We begin with a target: a jacalin-type lectin domain-containing protein from barley, Hordeum vulgare. Domains of this family are best known for binding sugars. The chain used here, which may be one domain of the protein, reads: MSKPVKIGLWGGVGGQPRDVKHAPHRLARVEISGADAIHSIKFTYEDHAGDQHVEGAWGAPSGNKHTLDLEDTEYVTEISGTYGRWGSVSSIVTSLKFVTNNGQTIECGSAGSGGSFHVPVTHGGQITGFFGRVGDLIDAIGIYVLP

Against it sits a small binder of 69 residues, the first parent sequence: DEYKEENKKLEKELDEMLEKLKPFEDAYNFILNQREMGYEDAEPGSKEEKVMLKIILQQAKQYLEKKEQ

Backbone model:
Amino acid sequence: MSKPVKIGLWGGVGGQPRDVKHAPHRLARVEISGADAIHSIKFTYEDHAGDQHVEGAWGAPSGNKHTLDLEDTEYVTEISGTYGRWGSVSSIVTSLKFVTNNGQTIECGSAGSGGSFHVPVTHGGQITGFFGRVGDLIDAIGIYVLP
Amino acid sequence: DEYKEENKKLEKELDEMLEKLKPFEDAYNFILNQREMGYEDAEPGSKEEKVMLKIILQQAKQYLEKKEQ
């Protein structure tokens, strides 16, 4: 039985840790909100048995809202984003973009002058869930990859 | 261990990239922590290990390219 692996964490050290309560095997839905930074993430995933679980909203939803609903054969194959200074906070997640195998995309936030990351997962793998650090916005984000 | 030989090659390549990253403490530590976390989730010689190593190696290359500019 395949087990998802954790990749990350990008962003800063503020906020509190957040993680899934079950190993995620399929991502069904992602909602992100933000303006100049990522304010929130909420996601629905399935565990190994196919049961659905909802995480979030992590953070304080506000600003522009973006929703990614994944069809039965659709999965997220790529995440990218930026992190860095936002106001008086030394590092948080400032932008995110998700890409699916069907070419659907969502993106939110504003790229700053800080760090960036880009993770294409192309060899039959998929992004199935998230973990991170969260306060009133998304301080840091990581991903679960199922091979 | 279907991916054993391929994963050994990926591990060697990652070790070489880590040596190049050593002068850049933040990038070096990030990649080390990634590898340590990945070994908790992936069995040696498995497909999970292959995917983890490929992603981590890609991240190491991205960091090195940024630092050498």

How does this starting design sit? Its second and third helices do the work, while its first makes no steady contact with the target. On helix 2, the binder's Phe30 lies against the target's Gly8 and Trp10, Gln34 meets Ile7 and Gly8 and hydrogen-bonds to the backbone of Gly8, Met37 rests on Lys6, Ile7 and Phe131, and Asp41 touches Val5. Helix 3 starts near the target's Pro147, with Lys47, Glu48 and Val51, and runs on to Lys66, which hydrogen-bonds to Ser116. Between them, Ile55 packs against Ile7 and Val145, and Gln59 and Gln62 both hydrogen-bond to the backbone of His118. The complexes are modelled and each verdict is calculated from them; nothing here is measured in a laboratory.

In each round, one replacement is made in the current parent sequence. What happens, and why?

First, on helix 2: what does methionine 37 to glutamate do?

Prediction: the replacement is strongly disfavored by the calculation, and the parent sequence stays. Methionine rests on the target's Lys6, Ile7 and Phe131; with glutamate, the model settles on no reliable placement. A likely reason is that a charged group is poorly suited to the greasy surfaces of Ile7 and Phe131, even with Lys6 close by.

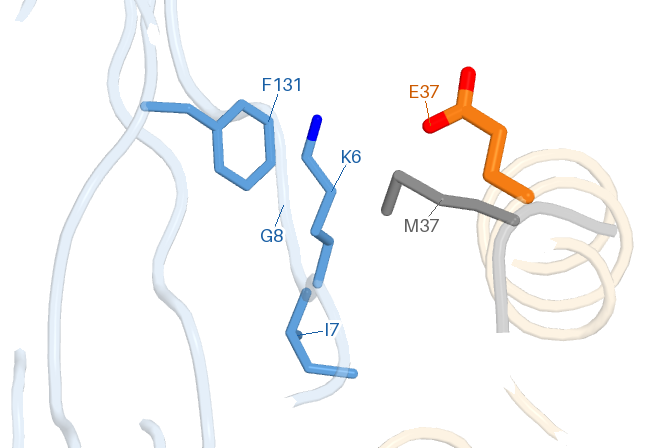
Methionine 37 (gray) to glutamate (orange), with the target's Lys6, Ile7, Gly8 and Phe131 in blue. These views use one predicted model apiece and draw its polar contacts as dashes; the discussion ignores those that don't recur across predictions.

If charge is one extreme, what about bulk? Take methionine 37 to tryptophan.

Prediction: computed binding goes down, so the parent sequence is kept. The tryptophan still lies against the target's Lys6 and Phe131, but the contact with Ile7 is gone. The large ring system is probably too big to fill this space as neatly as methionine does.

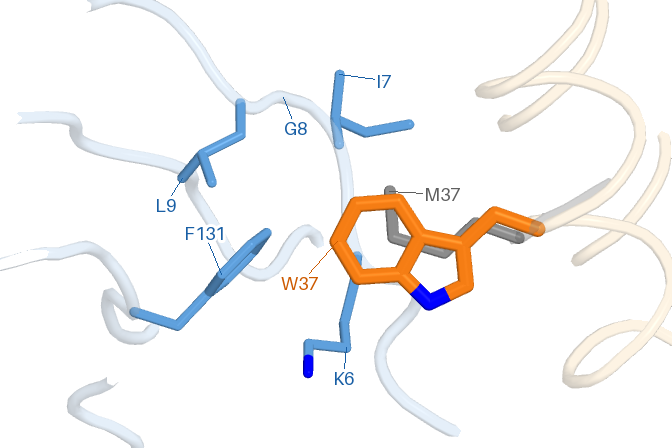
Methionine 37 to tryptophan, beside the target's Lys6, Ile7, Gly8, Leu9 and Phe131.

Now move to the start of helix 3. How does lysine 47 to methionine fare?

Prediction: the variant is much less likely to bind, by the model, and is not carried forward. Lysine 47 packs against the target's Pro147, and the methionine version has no dependable pose to compare. Methionine could also pack on a proline, so the listed contact does not explain so large a drop.

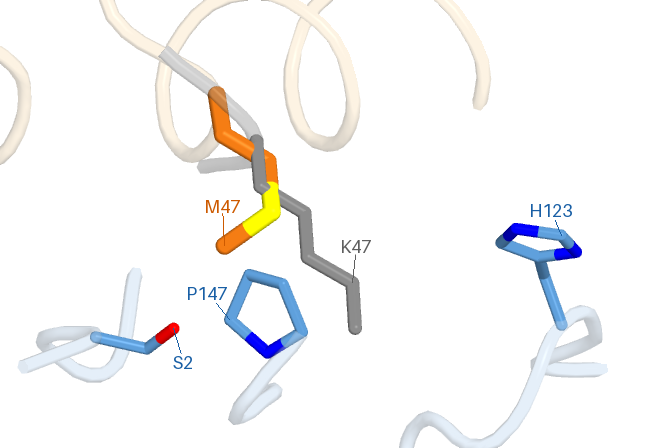
Lysine 47 to methionine, with the target's Ser2, His123 and Pro147.

What of a very small change in the loop between the helices, alanine 42 to serine?

Prediction: this is heavily disfavored by the calculation, and the parent sequence stands. Yet before and after, residue 42 makes only a glancing contact with the target's Val5. The replacement adds a single hydroxyl group, and the contacts offer no explanation for the size of the penalty.

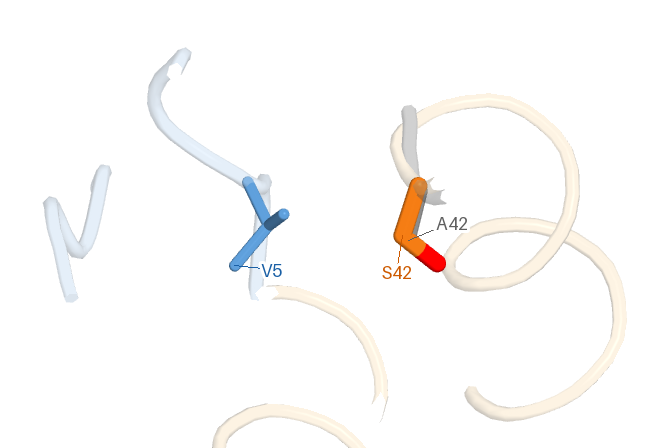
Alanine 42 to serine, near the target's Val5.

Back on helix 3, what follows from trimming valine 51 to alanine?

Prediction: computed binding goes down sharply, and valine remains. Valine 51 packs on the target's Pro147; the alanine variant gives no trustworthy pose. The simplest inference is lost size: alanine has less greasy surface to offer the proline.

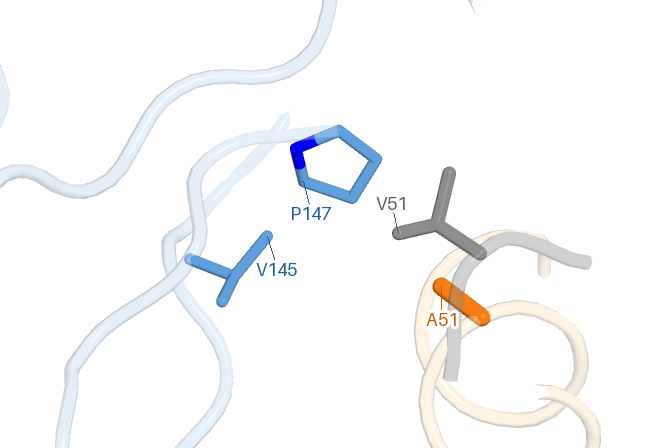
Valine 51 to alanine, with the target's Val145 and Pro147.

And glutamate 48 to leucine, which exchanges a charge for a greasy side chain?

Prediction: the model makes this variant far less likely to bind, so the parent sequence is unchanged. Glutamate 48 hydrogen-bonds to the backbone of the target's Lys3 and also packs on Val5 and Pro147. No firm placement emerges for leucine, which cannot make that hydrogen bond, and this probably counts against it.

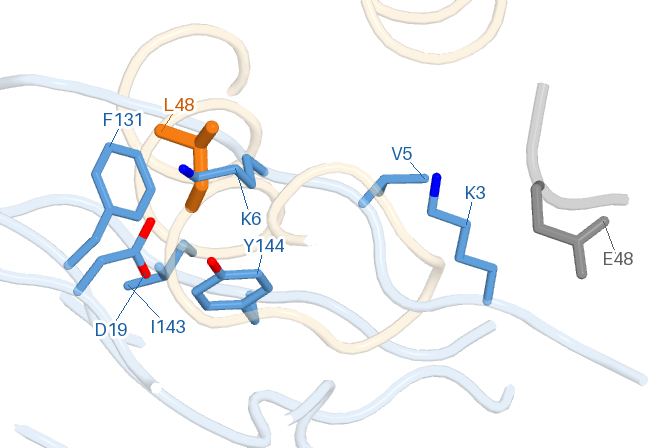
Glutamate 48 to leucine, the variant laid onto the earlier design's pose, with target residues including Lys3, Val5, Lys6 and Phe131.

On helix 2 again: does phenylalanine 30 to tyrosine, one added hydroxyl on the same ring, matter?

Prediction: it matters a great deal, and unfavorably; computed binding falls far below that of the parent sequence, which is retained. Phenylalanine 30 lies against the target's Gly8 and Trp10, and the tyrosine variant yields no clear pose. The extra polar group may be unwelcome at this packed contact.

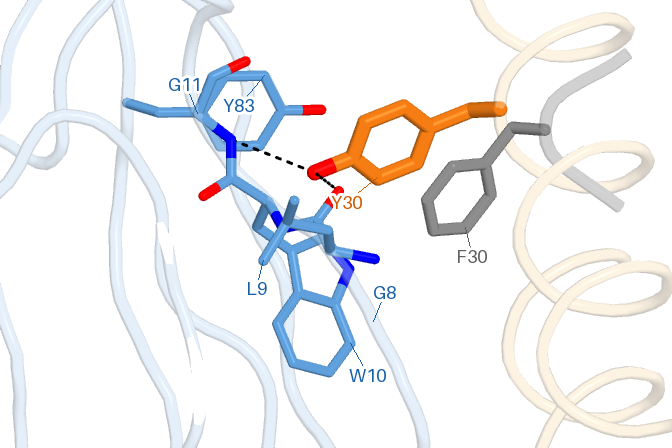
Phenylalanine 30 to tyrosine, with the target's Gly8, Leu9, Trp10, Gly11 and Tyr83.

What does glutamine 59 to proline do in the middle of helix 3?

Prediction: the replacement is very strongly disfavored, and glutamine is kept. Its side chain hydrogen-bonds to the backbone of the target's His118. Proline has no side-chain group for such a bond and tends to disrupt helices, so the lack of a settled pose is no great surprise.

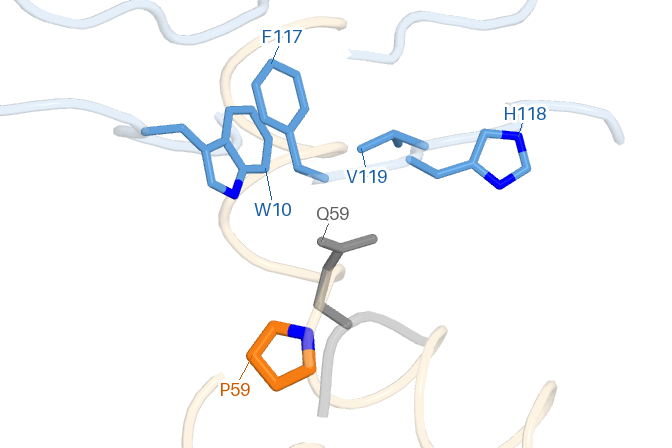
Glutamine 59 to proline, the variant laid onto the earlier design's pose, with the target's Trp10, Phe117, His118 and Val119.

Next, glutamate 40 to aspartate: same charge, one carbon shorter. Is the difference felt?

Prediction: yes, computed binding goes down, and glutamate stays. Glutamate 40 only brushes the target's Lys3, and aspartate holds no steady contact at all. Nearby, the binder's Gln34 also stops packing on Gly8. The shorter reach of aspartate is a plausible cause.

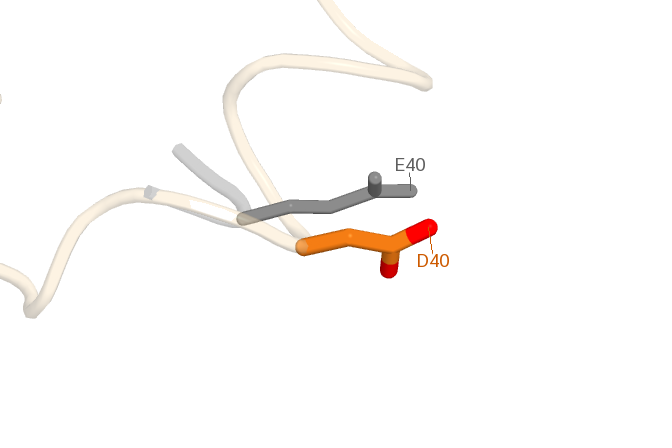
Glutamate 40 to aspartate, where no target residue lies close enough to be drawn.

Then the opposite adjustment one position along: aspartate 41 to glutamate, one carbon longer?

Prediction: the calculation sees practically no difference, and the parent sequence is left as it is. Aspartate packs on the target's Val5, while glutamate packs on Lys6 instead. One contact seems to be traded for another, perhaps because the longer acid can reach the lysine.

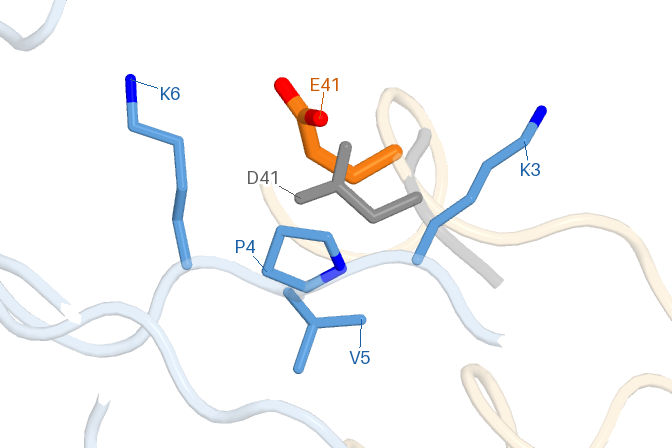
Aspartate 41 to glutamate, with the target's Lys3, Pro4, Val5 and Lys6.

Glutamine 59 returns, this time changed to arginine. Can a long, charged side chain serve there?

Prediction: not according to the model, which makes the variant much less likely to bind; glutamine is retained. The parent's hydrogen bond to the backbone of the target's His118 has no visible successor, since the pose is uncertain. Arginine can hydrogen-bond too, so its greater length and charge are the likelier problem.

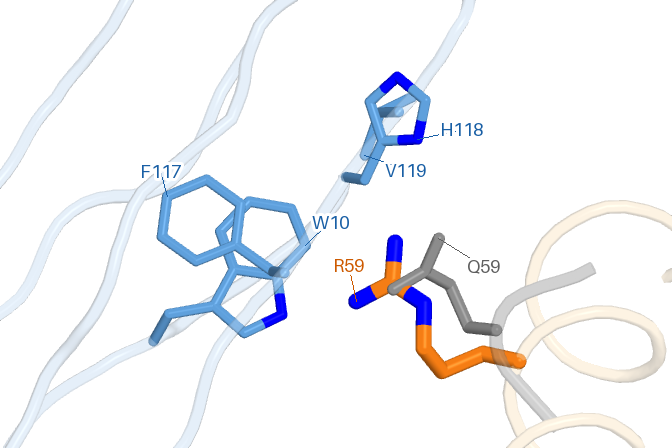
Glutamine 59 to arginine, with the target's Trp10, Phe117, His118 and Val119.

What about a residue that makes no steady contact at all, lysine 54 to aspartate on helix 3?

Prediction: the replacement is severely disfavored, and the parent sequence holds. Lysine 54 has no lasting contact to lose, and the aspartate variant has no reliable pose to inspect. The charge is reversed, but the contacts cannot say why that should cost so much.

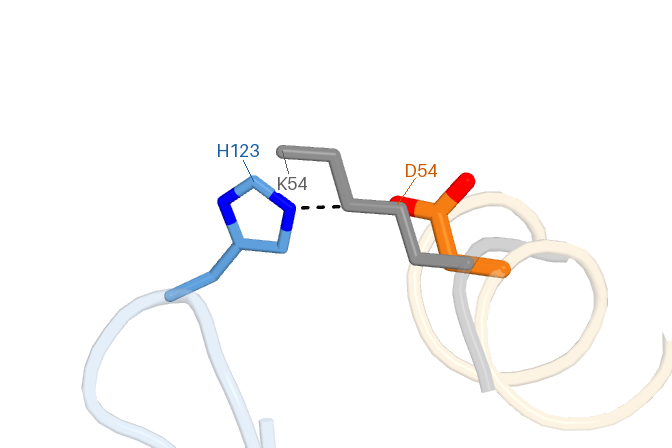
Lysine 54 to aspartate, with the target's His123.

Residue 41 comes up once more: aspartate 41 to threonine, smaller in charge but not in bulk?

Prediction: this is favored by the calculation, and the threonine version becomes the parent sequence. Threonine packs on the target's Val5 and Lys6 and hydrogen-bonds to the backbone of Lys6. The binder's Met52 now also packs on Ile7. There are losses: Phe30 leaves Gly8, and Gln34 gives up Ile7 and its hydrogen bond to the backbone of Gly8. Threonine's mix of a methyl and a hydroxyl group probably suits this spot, outweighing them.

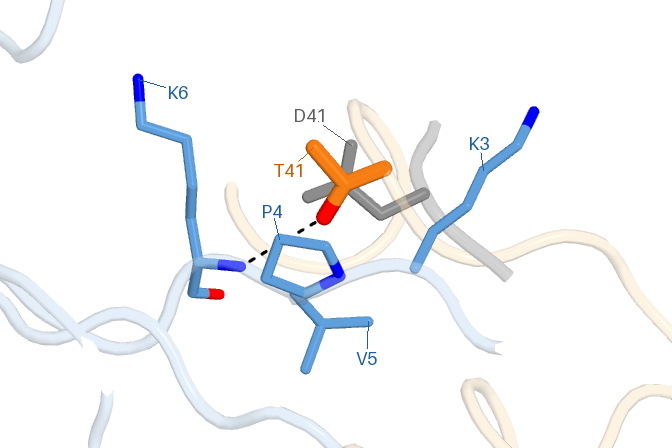
Aspartate 41 to threonine, with the target's Lys3, Pro4, Val5 and Lys6.

In this new parent sequence, what does methionine 52 to leucine do?

Prediction: computed binding hardly moves, and methionine is kept. Methionine packs on the target's Ile7; leucine makes only light contact with Val5, Lys6 and Ile7. Both side chains are greasy and similar in size, which may be why the model scarcely separates them.

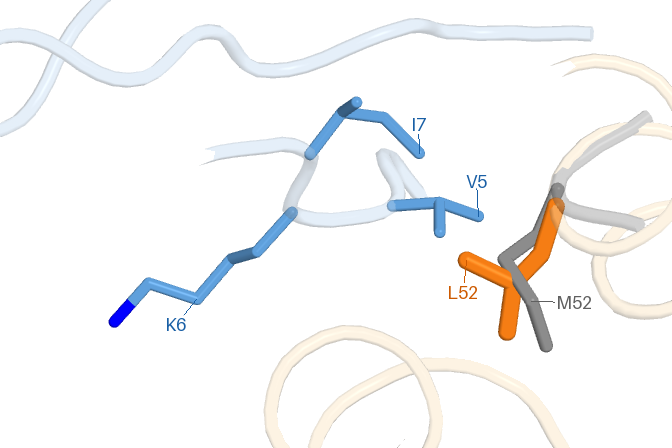
Methionine 52 to leucine, with the target's Val5, Lys6 and Ile7.

Now the same exchange at another position: methionine 37 to leucine?

Prediction: the variant is more likely to bind, by the model, and becomes the parent sequence. The contacts barely tell the story, because both side chains pack on the target's Lys6 and Phe131. Perhaps the more compact leucine simply fits better; that would agree with the poorer showing of bulky tryptophan and charged glutamate here.

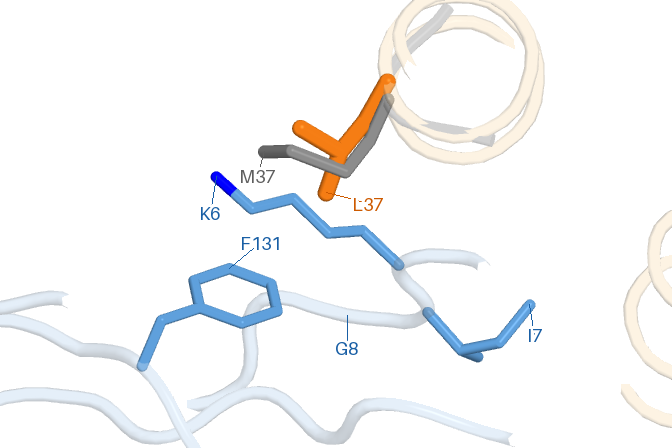
Methionine 37 to leucine, with the target's Lys6, Ile7, Gly8 and Phe131.

What happens when glutamine 34 becomes phenylalanine, a polar side chain giving way to an aromatic one?

Prediction: computed binding goes up, and phenylalanine 34 joins the parent sequence. Glutamine packs only on the target's Gly8 at this stage; phenylalanine covers Gly8, Leu9 and Trp10. Around it, the binder's Phe30 shifts from Trp10 to Tyr83, Glu40 forms a salt bridge with Lys6, and Leu37 loses its contact with Lys6. The broad greasy ring is a natural partner for Leu9 and Trp10.

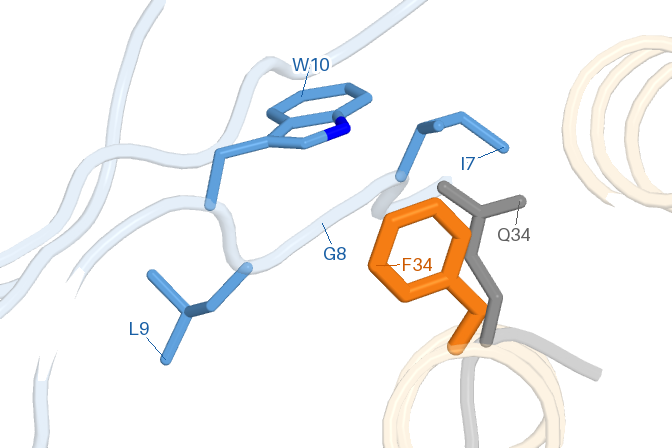
Glutamine 34 to phenylalanine, with the target's Ile7, Gly8, Leu9 and Trp10.

With that in place, what does methionine 52 to alanine do?

Prediction: the replacement is strongly disfavored, and methionine stays. Its packing on the target's Ile7 is replaced by alanine's packing on Val5. Leu37 regains Lys6, but Glu40 loses its salt bridge with Lys6, and Glu48 its contact with Val5. Alanine is probably too small to fill the space that methionine occupies.

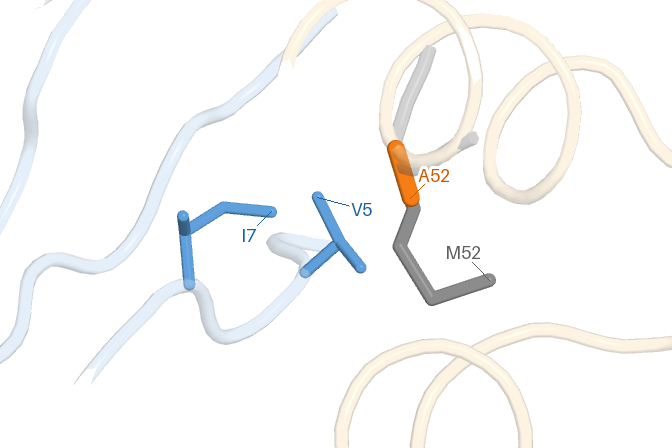
Methionine 52 to alanine, with the target's Val5 and Ile7.

Would more bulk help farther along helix 3, with isoleucine 55 to phenylalanine?

Prediction: computed binding goes down, and isoleucine is retained, although the contacts grow in number. Isoleucine packs on the target's Ile7 and Val145; phenylalanine keeps both and adds Val119 and Gly124, while Gln59 gains a hydrogen bond to Trp10. On the other side, Lys66 loses its hydrogen bond to the backbone of Ser116. The larger ring may disturb the fit nearby.

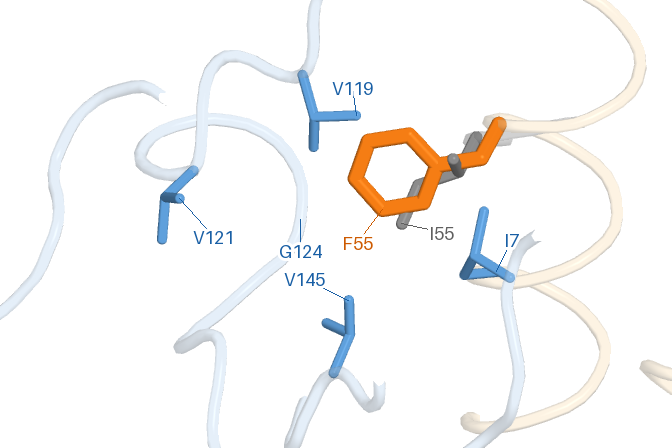
Isoleucine 55 to phenylalanine, with the target's Ile7, Val119, Val121, Gly124 and Val145.

Finally, the loop again: alanine 42 to glutamate?

Prediction: this is disfavored by the calculation, and alanine remains. The glutamate turns a glancing touch on the target's Val5 into real packing, and Leu37 regains Lys6. But Glu40 loses its salt bridge with Lys6, and Thr41 loses both its packing on Val5 and its hydrogen bond to the backbone of Lys6. A long, charged side chain probably upsets its neighbors here.

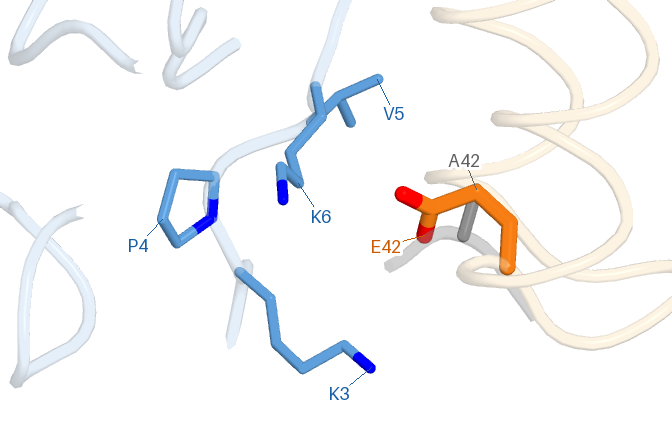
Alanine 42 to glutamate, with the target's Lys3, Pro4, Val5 and Lys6.

So where does the parent sequence end up? It carries three replacements, threonine 41, leucine 37 and phenylalanine 34, and its computed binding is far better than that of the starting design: DEYKEENKKLEKELDEMLEKLKPFEDAYNFILNFRELGYETAEPGSKEEKVMLKIILQQAKQYLEKKEQ

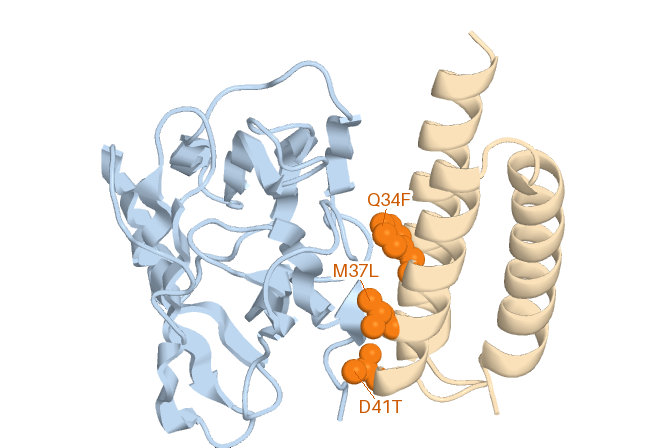
The whole final complex, target in pale blue and binder in pale orange, with the side chains that differ from the start as orange spheres.

What, then, does this target want from a binder? Along helix 2, the predictions favor a greasy, largely aromatic face toward the target's Gly8, Leu9, Trp10 and Tyr83: phenylalanine at 34, and at 30 a phenylalanine without tyrosine's hydroxyl. Position 37, against Leu9 and Phe131 in the final model, favors a compact greasy residue, with leucine ahead of methionine, and both charge and great bulk disfavored. Near Lys6, glutamate at 40 is preferred to the shorter aspartate, and threonine at 41 to either acid. Alanine suits position 42, where both polar replacements do worse.

Helix 3 asks for greasy side chains of the right size: valine at 51 against Pro147, methionine at 52 against Ile7, and isoleucine at 55 against Ile7 and Val145. Leucine does about as well as methionine at 52, though it is tried only before the last two gains. Among the polar positions, glutamate at 48 and glutamine at 59 hydrogen-bond to the backbones of Lys3 and His118, and every substitute tried for them is strongly disfavored. Lysines 47 and 54 are also best left alone, for reasons the contacts do not reveal. Gln58, Gln62, Tyr63 and Lys66 contact the target too, but no replacement tests them.

The habits to avoid, then, are placing charge on greasy patches, shaving down side chains that fill space, and assuming that more contacts mean stronger predicted binding. Isoleucine 55 to phenylalanine is the reminder of that last point. Whether any of these designs truly binds remains unknown.